# A nanobody against the repressor SdpR

The starting nanobody sat against a largely helical face of SdpR, a bacterial transcriptional repressor. All structures and binding effects described here were computed, and none were measured.

Target sequence: MNEVFKALSDPTRRRIIQLLGHGERTAGELAASFDMTKPSMSHHFAVLKEAGLIVSRREGQQIFYALNTTVMEDVLARIWDLFGGAESKGRSDT

Starting nanobody: DVQLQASGGGSVQAGGSLRLSCVASQNLFHLLIMGWYRQVPGSQRERVALIFKTDTNYAGSVEGRFTISRDNAKNSIYLQMNNLKPEDSAVYYCRAIFLGSYWGQGTQVTVSS

Predicted structure:
């Protein structure tokens, strides 16, 4: 989990994850959403993939990226715990 | 970006009921933390209710009277507000959380004595 949050510390990588929340995208489609070089974008994809946040599949000459929904569920569950979870055991509205 | 469309506000007398709806624009809707906040002029937005999967979290002032629910097929959450009181009058905002926070437009709820 530490490696996941380290990968998410970068605003570009958070934006990539947000875009993939709408469904899988090709590497080209994702790169077109950013004003960055191809090597810079490939680095971000590699960091996210190494952290287990995204998965890839090859279809013909294209690479598609999608969220790893199991890992993303764990991330959101950790965020949910910060809101006191389903029921606060010391009752806090904070 | 997650886009949120809230509806269902209005005016009722104390003791009445209203149901708010919020539709979200995301294919992975089931992963969202979602909920309702409310705000009176001059105050910060306060949490009313949150939902993640089937787990819910309520502010103490609304527990037992308000029910948050979720329909994944319609990409929607709802807030059933029963036994409304004048202090429930506020602008109600839908919120979604997915690494960032996304807000819908407010919908006014007015409860008169």
């Amino acid at each position: 989990m530490n490696e996941v949050f380290k990968a998410l510390s970068d605003p570009t990588r958070r934006r990539i994850i947000q875009l993939l929340g709408h469904g899988e995208r090709t590497a080209g489609e994702l790169a077109a959403s950013f004003d960055m070089t191809k090597p810079s974008m490939s680095h971000h994809f590699a960091v996210l993939k190494e952290a287990g946040l995204i998965v890839s599949r090859r279809e013909g000459q294209q690479i598609f990226y999608a969220l790893n929904t199991t890992v993303m569920e764990d991330v959101l569950a950790r965020i949910w715990d910060l809101f006191g979870g389903a029921e606060s055991k010391g009752r806090s509205d904070t | 970006d997650v886009q949120l469309q809230a509806s269902g506000g209005g005016s009722v007398q104390a003791g009445g009921s209203l149901r708010l709806s919020c539709v979200a624009s995301q294919n992975l809707f089931h992963l969202l933390i979602m909920g309702w906040y409310r705000q009176v002029p001059g105050s910060q937005r306060e949490r009313v209710a949150l939902i993640f999967k089937t787990d819910t979290n309520y502010a103490g002032s609304v527990e037992g009277r308000f029910t948050i629910s979720r329909d994944n097929a319609k990409n929607s959450i709802y807030l059933q507000m029963n036994n409304l009181k004048p202090e429930d009058s506020a602008v109600y905002y839908c919120r979604a959380i997915f690494l960032g926070s996304y807000w819908g437009q407010g919908t006014q709820v007015t409860v008169s004595s």

Numbering runs sequentially along each chain, not by an antibody convention. The binder's CDR1 lay along target G21 and H22, while its I33, L50 and F52 gathered around target W80. CDR3 reached target I17 and Q18. Salt bridges joined binder D1 to target R15 and binder K53 to target E73.

Each step was compared with the baseline, the best design up to that point. Substitutions always refer to the binder.

## The CDR1 edge and the hydrophobic center

The first step, L28→V in CDR1, left predicted binding essentially unchanged. Valine kept the backbone hydrogen bond and packing with target G21 but no longer reached target L67, suggesting that this reach was dispensable here. The baseline retained leucine.

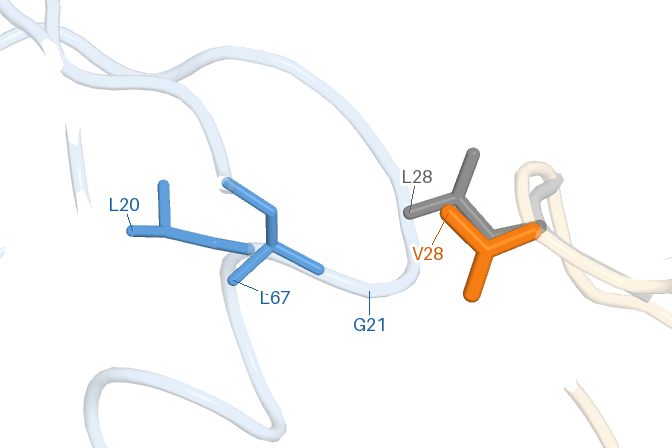
L28→V near target G21 and L67, with the old side chain gray, the new one orange and target residues blue. These views use one predicted model apiece and draw its polar contacts as dashes; the text follows the consensus of the predictions, so the two can differ.

Making I97→V and F98→Y together in CDR3 was predicted to diminish binding. Valine still lay against target F83, but tyrosine lost phenylalanine's packing with target G21, L67 and L76. A hydroxyl may suit that greasy patch poorly, though this step could not separate the substitutions.

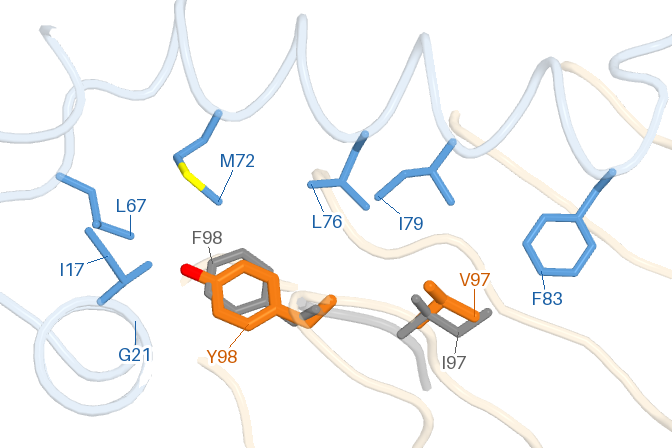
I97→V and F98→Y among target I17, L67, L76 and F83.

With F52→K in CDR2, predicted binding was weaker. Lysine touched target L76, A77 and W80 as phenylalanine had, while binder F98 lost hold of target L67 and L76. A flexible, charged chain is probably a poor replacement for a flat ring on this nonpolar surface.

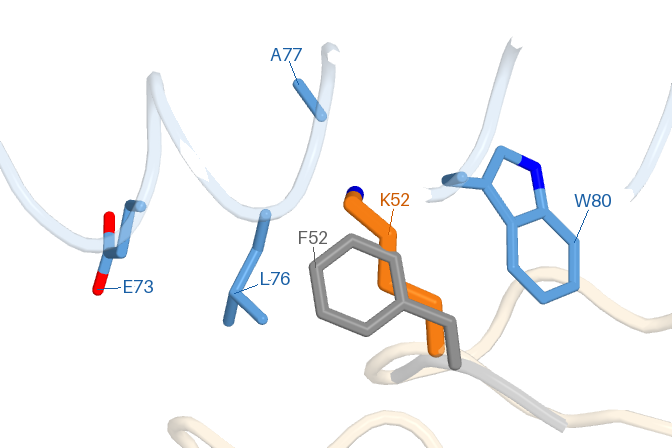
F52→K beside target L76, A77 and W80.

## The surroundings of target W80

The CDR2 pair T56→D and A59→E was predicted to boost binding, and both entered the baseline. Threonine had skimmed target W80 and G85 through E87, whereas aspartate only brushed W80. Glutamate grazed target R91, where alanine had had no steady partner, and binder R47 gained a hydrogen bond to the backbone of target F83. Attraction to the basic residues in the target's tail may have helped.

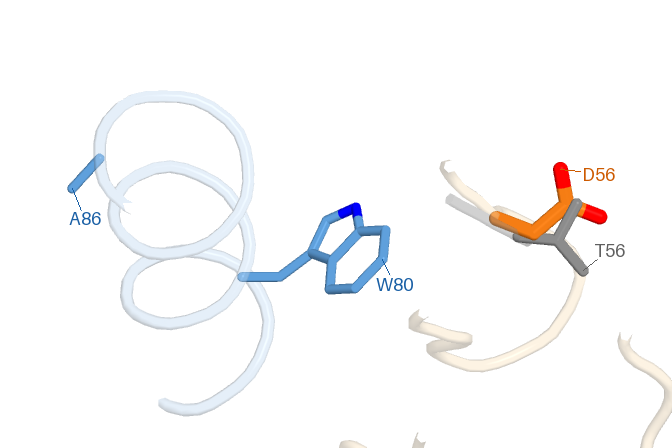
T56→D near target W80 and A86.

The reversal D56→T, with E59 left in place, was inferior by the score. Aspartate therefore appeared to contribute in its own right. Both residues only brushed target W80, so the contacts did not explain why.

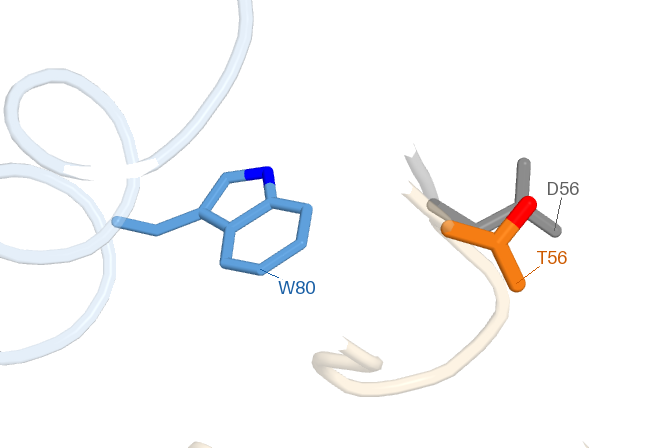
D56→T next to target W80.

I33→L in CDR1 was predicted to destabilize the complex greatly. Isoleucine had nestled against target L76, I79 and W80; leucine kept W80 and picked up F83 but left L76 and I79. Since the residues are isomers, the branching of the side chain probably mattered more than its greasiness.

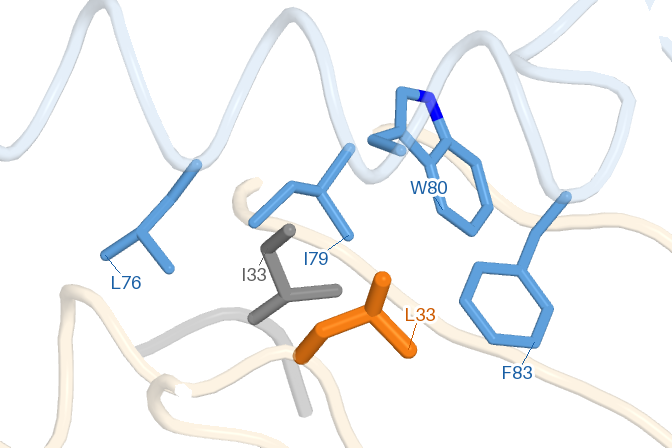
I33→L among target L76, I79, W80 and F83.

## The stretch along target G21 and the central patch

Predicted binding was reduced by Q26→H with L28→I, both in CDR1. Histidine rested on target G21 as glutamine had. Isoleucine, however, only grazed target G21 and L67, and the backbone hydrogen bond to G21 passed from binder position 28 to N27. The loop may have shifted, through either substitution.

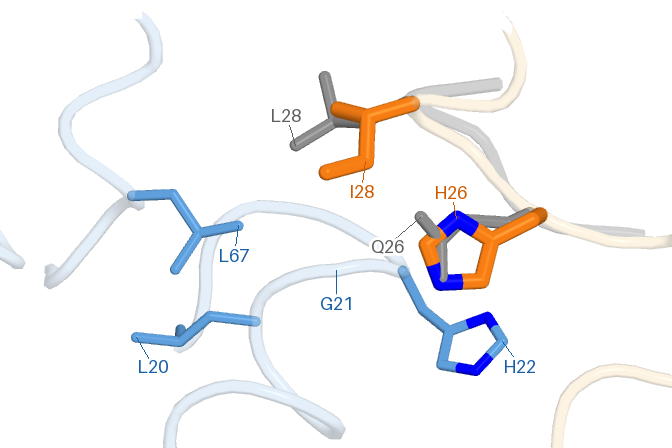
Q26→H and L28→I near target G21, H22 and L67.

Combining L28→V with N57→D in CDR2 gave much weaker predicted binding. Valine packed against target G21 and L67, but the backbone bond again moved to binder N27. Aspartate gave up asparagine's contact with target S88 and merely brushed W80. Valine's earlier neutrality cast suspicion on a new charge beside binder D55 and D56, although N57→D was never tried alone.

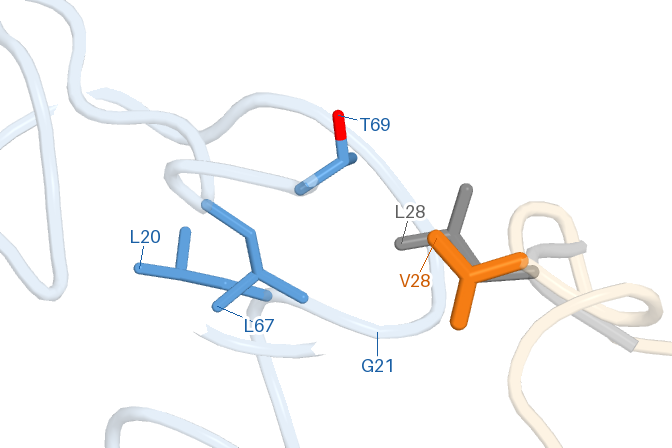
L28→V beside target G21, L67 and T69.

F98→L in CDR3 was predicted to diminish binding sharply. The ring had spanned target I17, Q18, G21, L67, M72 and L76, whereas leucine made only glancing contact with Q18, M72 and L76. Binder L28 also lost its backbone bond to target G21. The smaller side chain apparently could not fill the site.

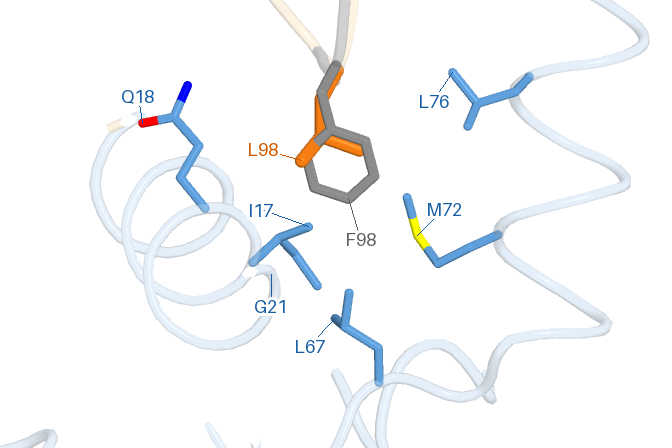
F98→L amid target I17, Q18, L67, M72 and L76.

## CDR2 and the flanking loops

I51→P with D56→T in CDR2 was far inferior by the score. Both original residues had lightly touched target W80, and the variant could not be placed reliably on the target. Proline restricts the backbone and may have distorted the loop's base, adding to the cost already seen for T56.

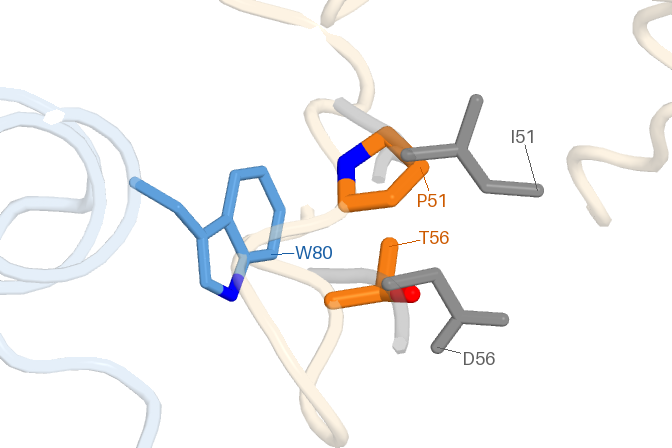
I51→P and D56→T near target W80, with the variant laid onto the earlier design's pose.

After H30→G in CDR1 and D55→N in CDR2, predicted binding was weaker. Glycine lost histidine's faint contact with target E73, while asparagine stayed against target W80. Binder D1 also lost its backbone hydrogen bond to target H22. A looser CDR1 or the missing negative charge could have been responsible.

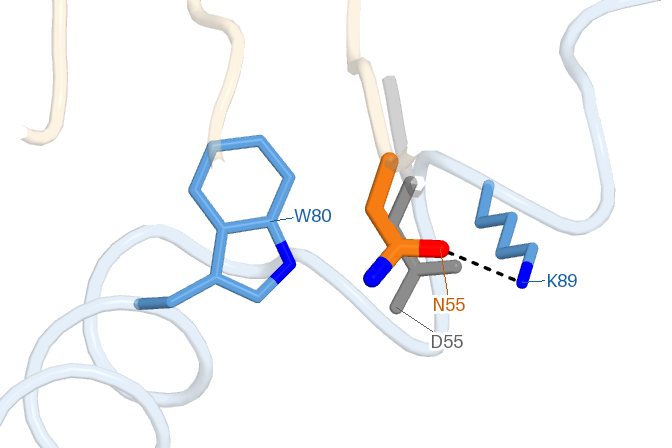
D55→N near target W80 and K89.

N27→L in CDR1 together with I51→Q in CDR2 was predicted to destabilize the complex. Leucine still leaned on target H22 but could not make asparagine's hydrogen bond to its backbone. Glutamine, like isoleucine, scarcely met target W80. The cost might have come from a nonpolar residue at the rim or a polar one at the base of CDR2.

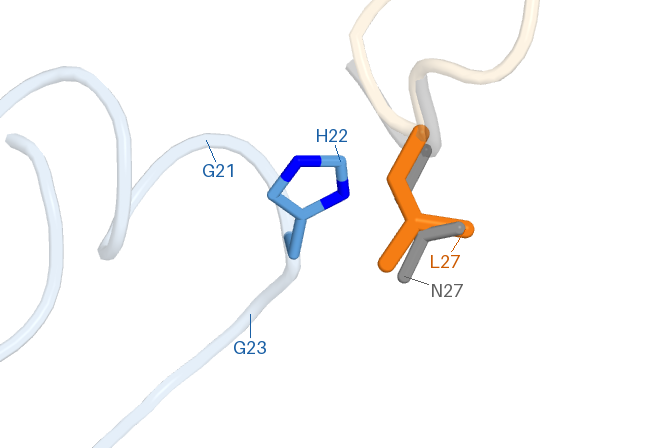
N27→L beside target G21, H22 and G23.

## The aromatic contacts

F52→Y in CDR2 with Y102→N in CDR3 greatly reduced predicted binding. Y52 preserved the packing with target L76, A77 and W80 and added a hydrogen bond to the backbone of E73. N102 lost tyrosine's hydrogen bond to target Q18, and binder L28 came away from target G21. Whichever substitution was responsible, the new bond did not compensate.

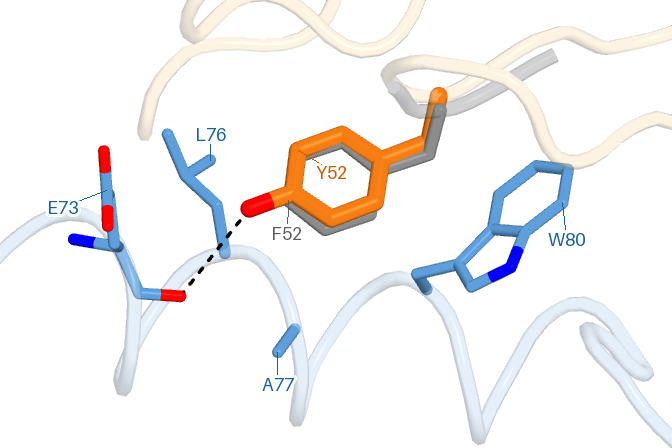
F52→Y among target E73, L76, A77 and W80.

Predicted binding was also far weaker with F52→A and, in CDR3, G100→A. No trustworthy bound arrangement emerged. Alanine removed the ring that had covered target L76, A77 and W80, a plausible cause, but replacing the glycine near target Q18 might also have strained CDR3.

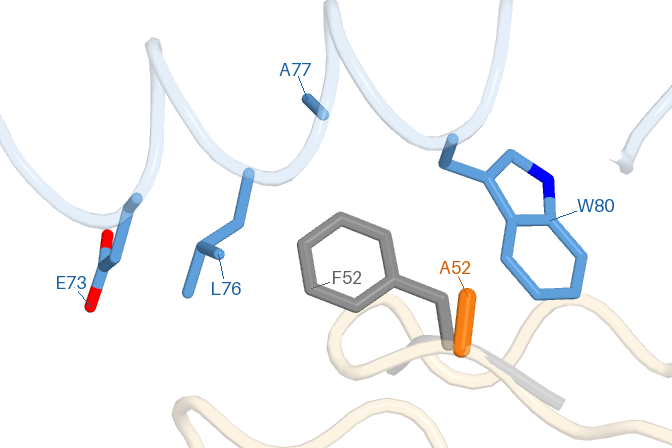
F52→A facing target L76, A77 and W80.

F98→Y, now alone, was predicted to diminish binding severely. Tyrosine held target Q18, G21 and M72 but lost I17, L67 and L76, and binder L28 again left target G21. The added hydroxyl seemed enough to unseat the ring.

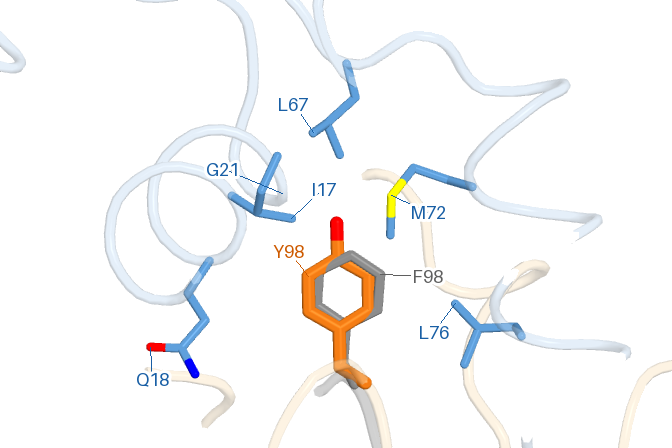
F98→Y amid target I17, G21, L67, M72 and L76.

F98→I was much inferior by the score. The model found no dependable placement for the complex, so new contacts could not be read. Taken with leucine and tyrosine, this suggested that the site needed both the ring's shape and its nonpolar edge.

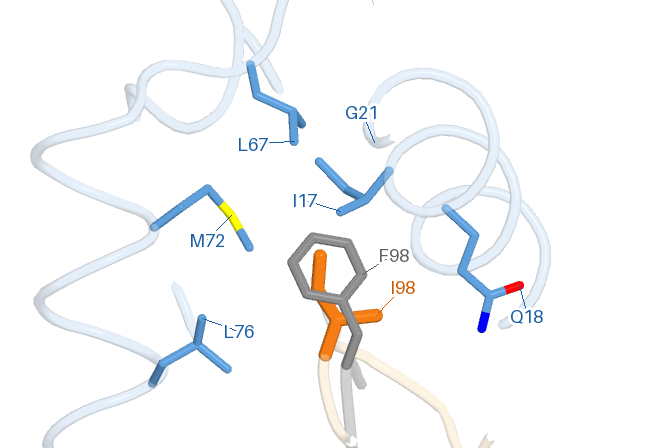
F98→I surrounded by target I17, Q18, L67, M72 and L76.

## The polar rim

D55→Y in CDR2 was predicted to destabilize the complex substantially. Both side chains packed against target W80, so the contacts offered no explanation. Losing a negative charge near target K89 was one possibility, consistent with the step that included D55→N.

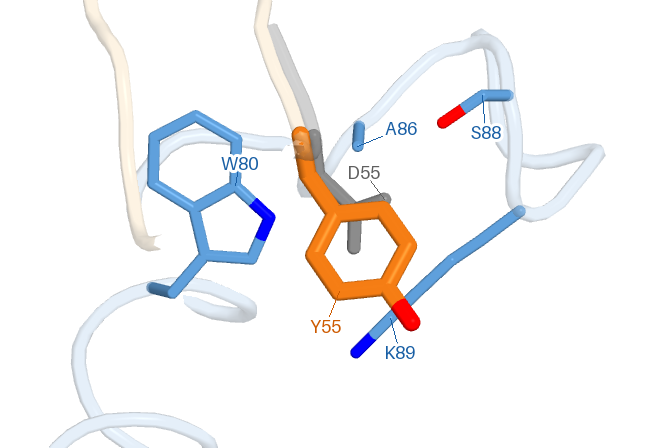
D55→Y near target W80, A86, S88 and K89.

With N27→R in CDR1, predicted binding was improved, and arginine joined the baseline. It remained against target H22 without asparagine's backbone hydrogen bond, which was thus apparently dispensable. Meanwhile binder H30 gained a hydrogen bond to target E73. A long polar side chain may have suited this edge and let the loop settle.

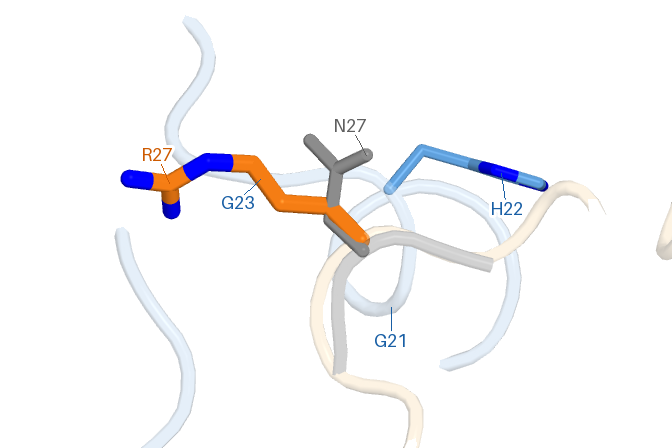
N27→R beside target G21, H22 and G23.

## What SdpR wants from a binder

The best design overall carried N27→R, T56→D and A59→E. It was superior to the start by the score, and its interface was predicted with confidence.

Final nanobody: DVQLQASGGGSVQAGGSLRLSCVASQRLFHLLIMGWYRQVPGSQRERVALIFKTDDNYEGSVEGRFTISRDNAKNSIYLQMNNLKPEDSAVYYCRAIFLGSYWGQGTQVTVSS

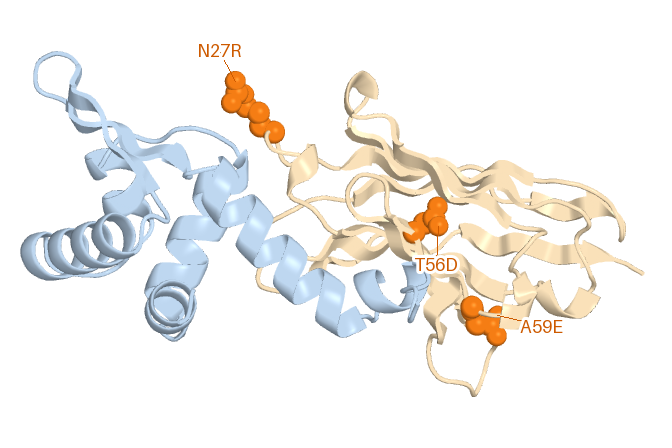
The final complex, with the target pale blue, the binder pale orange and side chains that differ from the start as orange spheres.

The predictions favored a precisely fitted nonpolar center. Binder position 98 needed phenylalanine against target I17, L67, M72 and L76, and position 33 preferred isoleucine against target L76, I79 and W80. Position 52 did best with phenylalanine over target L76, A77 and W80. Binder L28, with its backbone bond to target G21, and Y102, bonded to target Q18, also looked worth keeping.

The predicted gains came at the rim, from binder R27 beside target H22 and from D56, introduced alongside E59. Binder D55 was best left in place. The predictions argued against aliphatic residues or tyrosine at 98, leucine at 33, lysine at 52 and tyrosine at 55. Proline at 51 and aspartate at 57 looked risky too, though each was tested only in combination.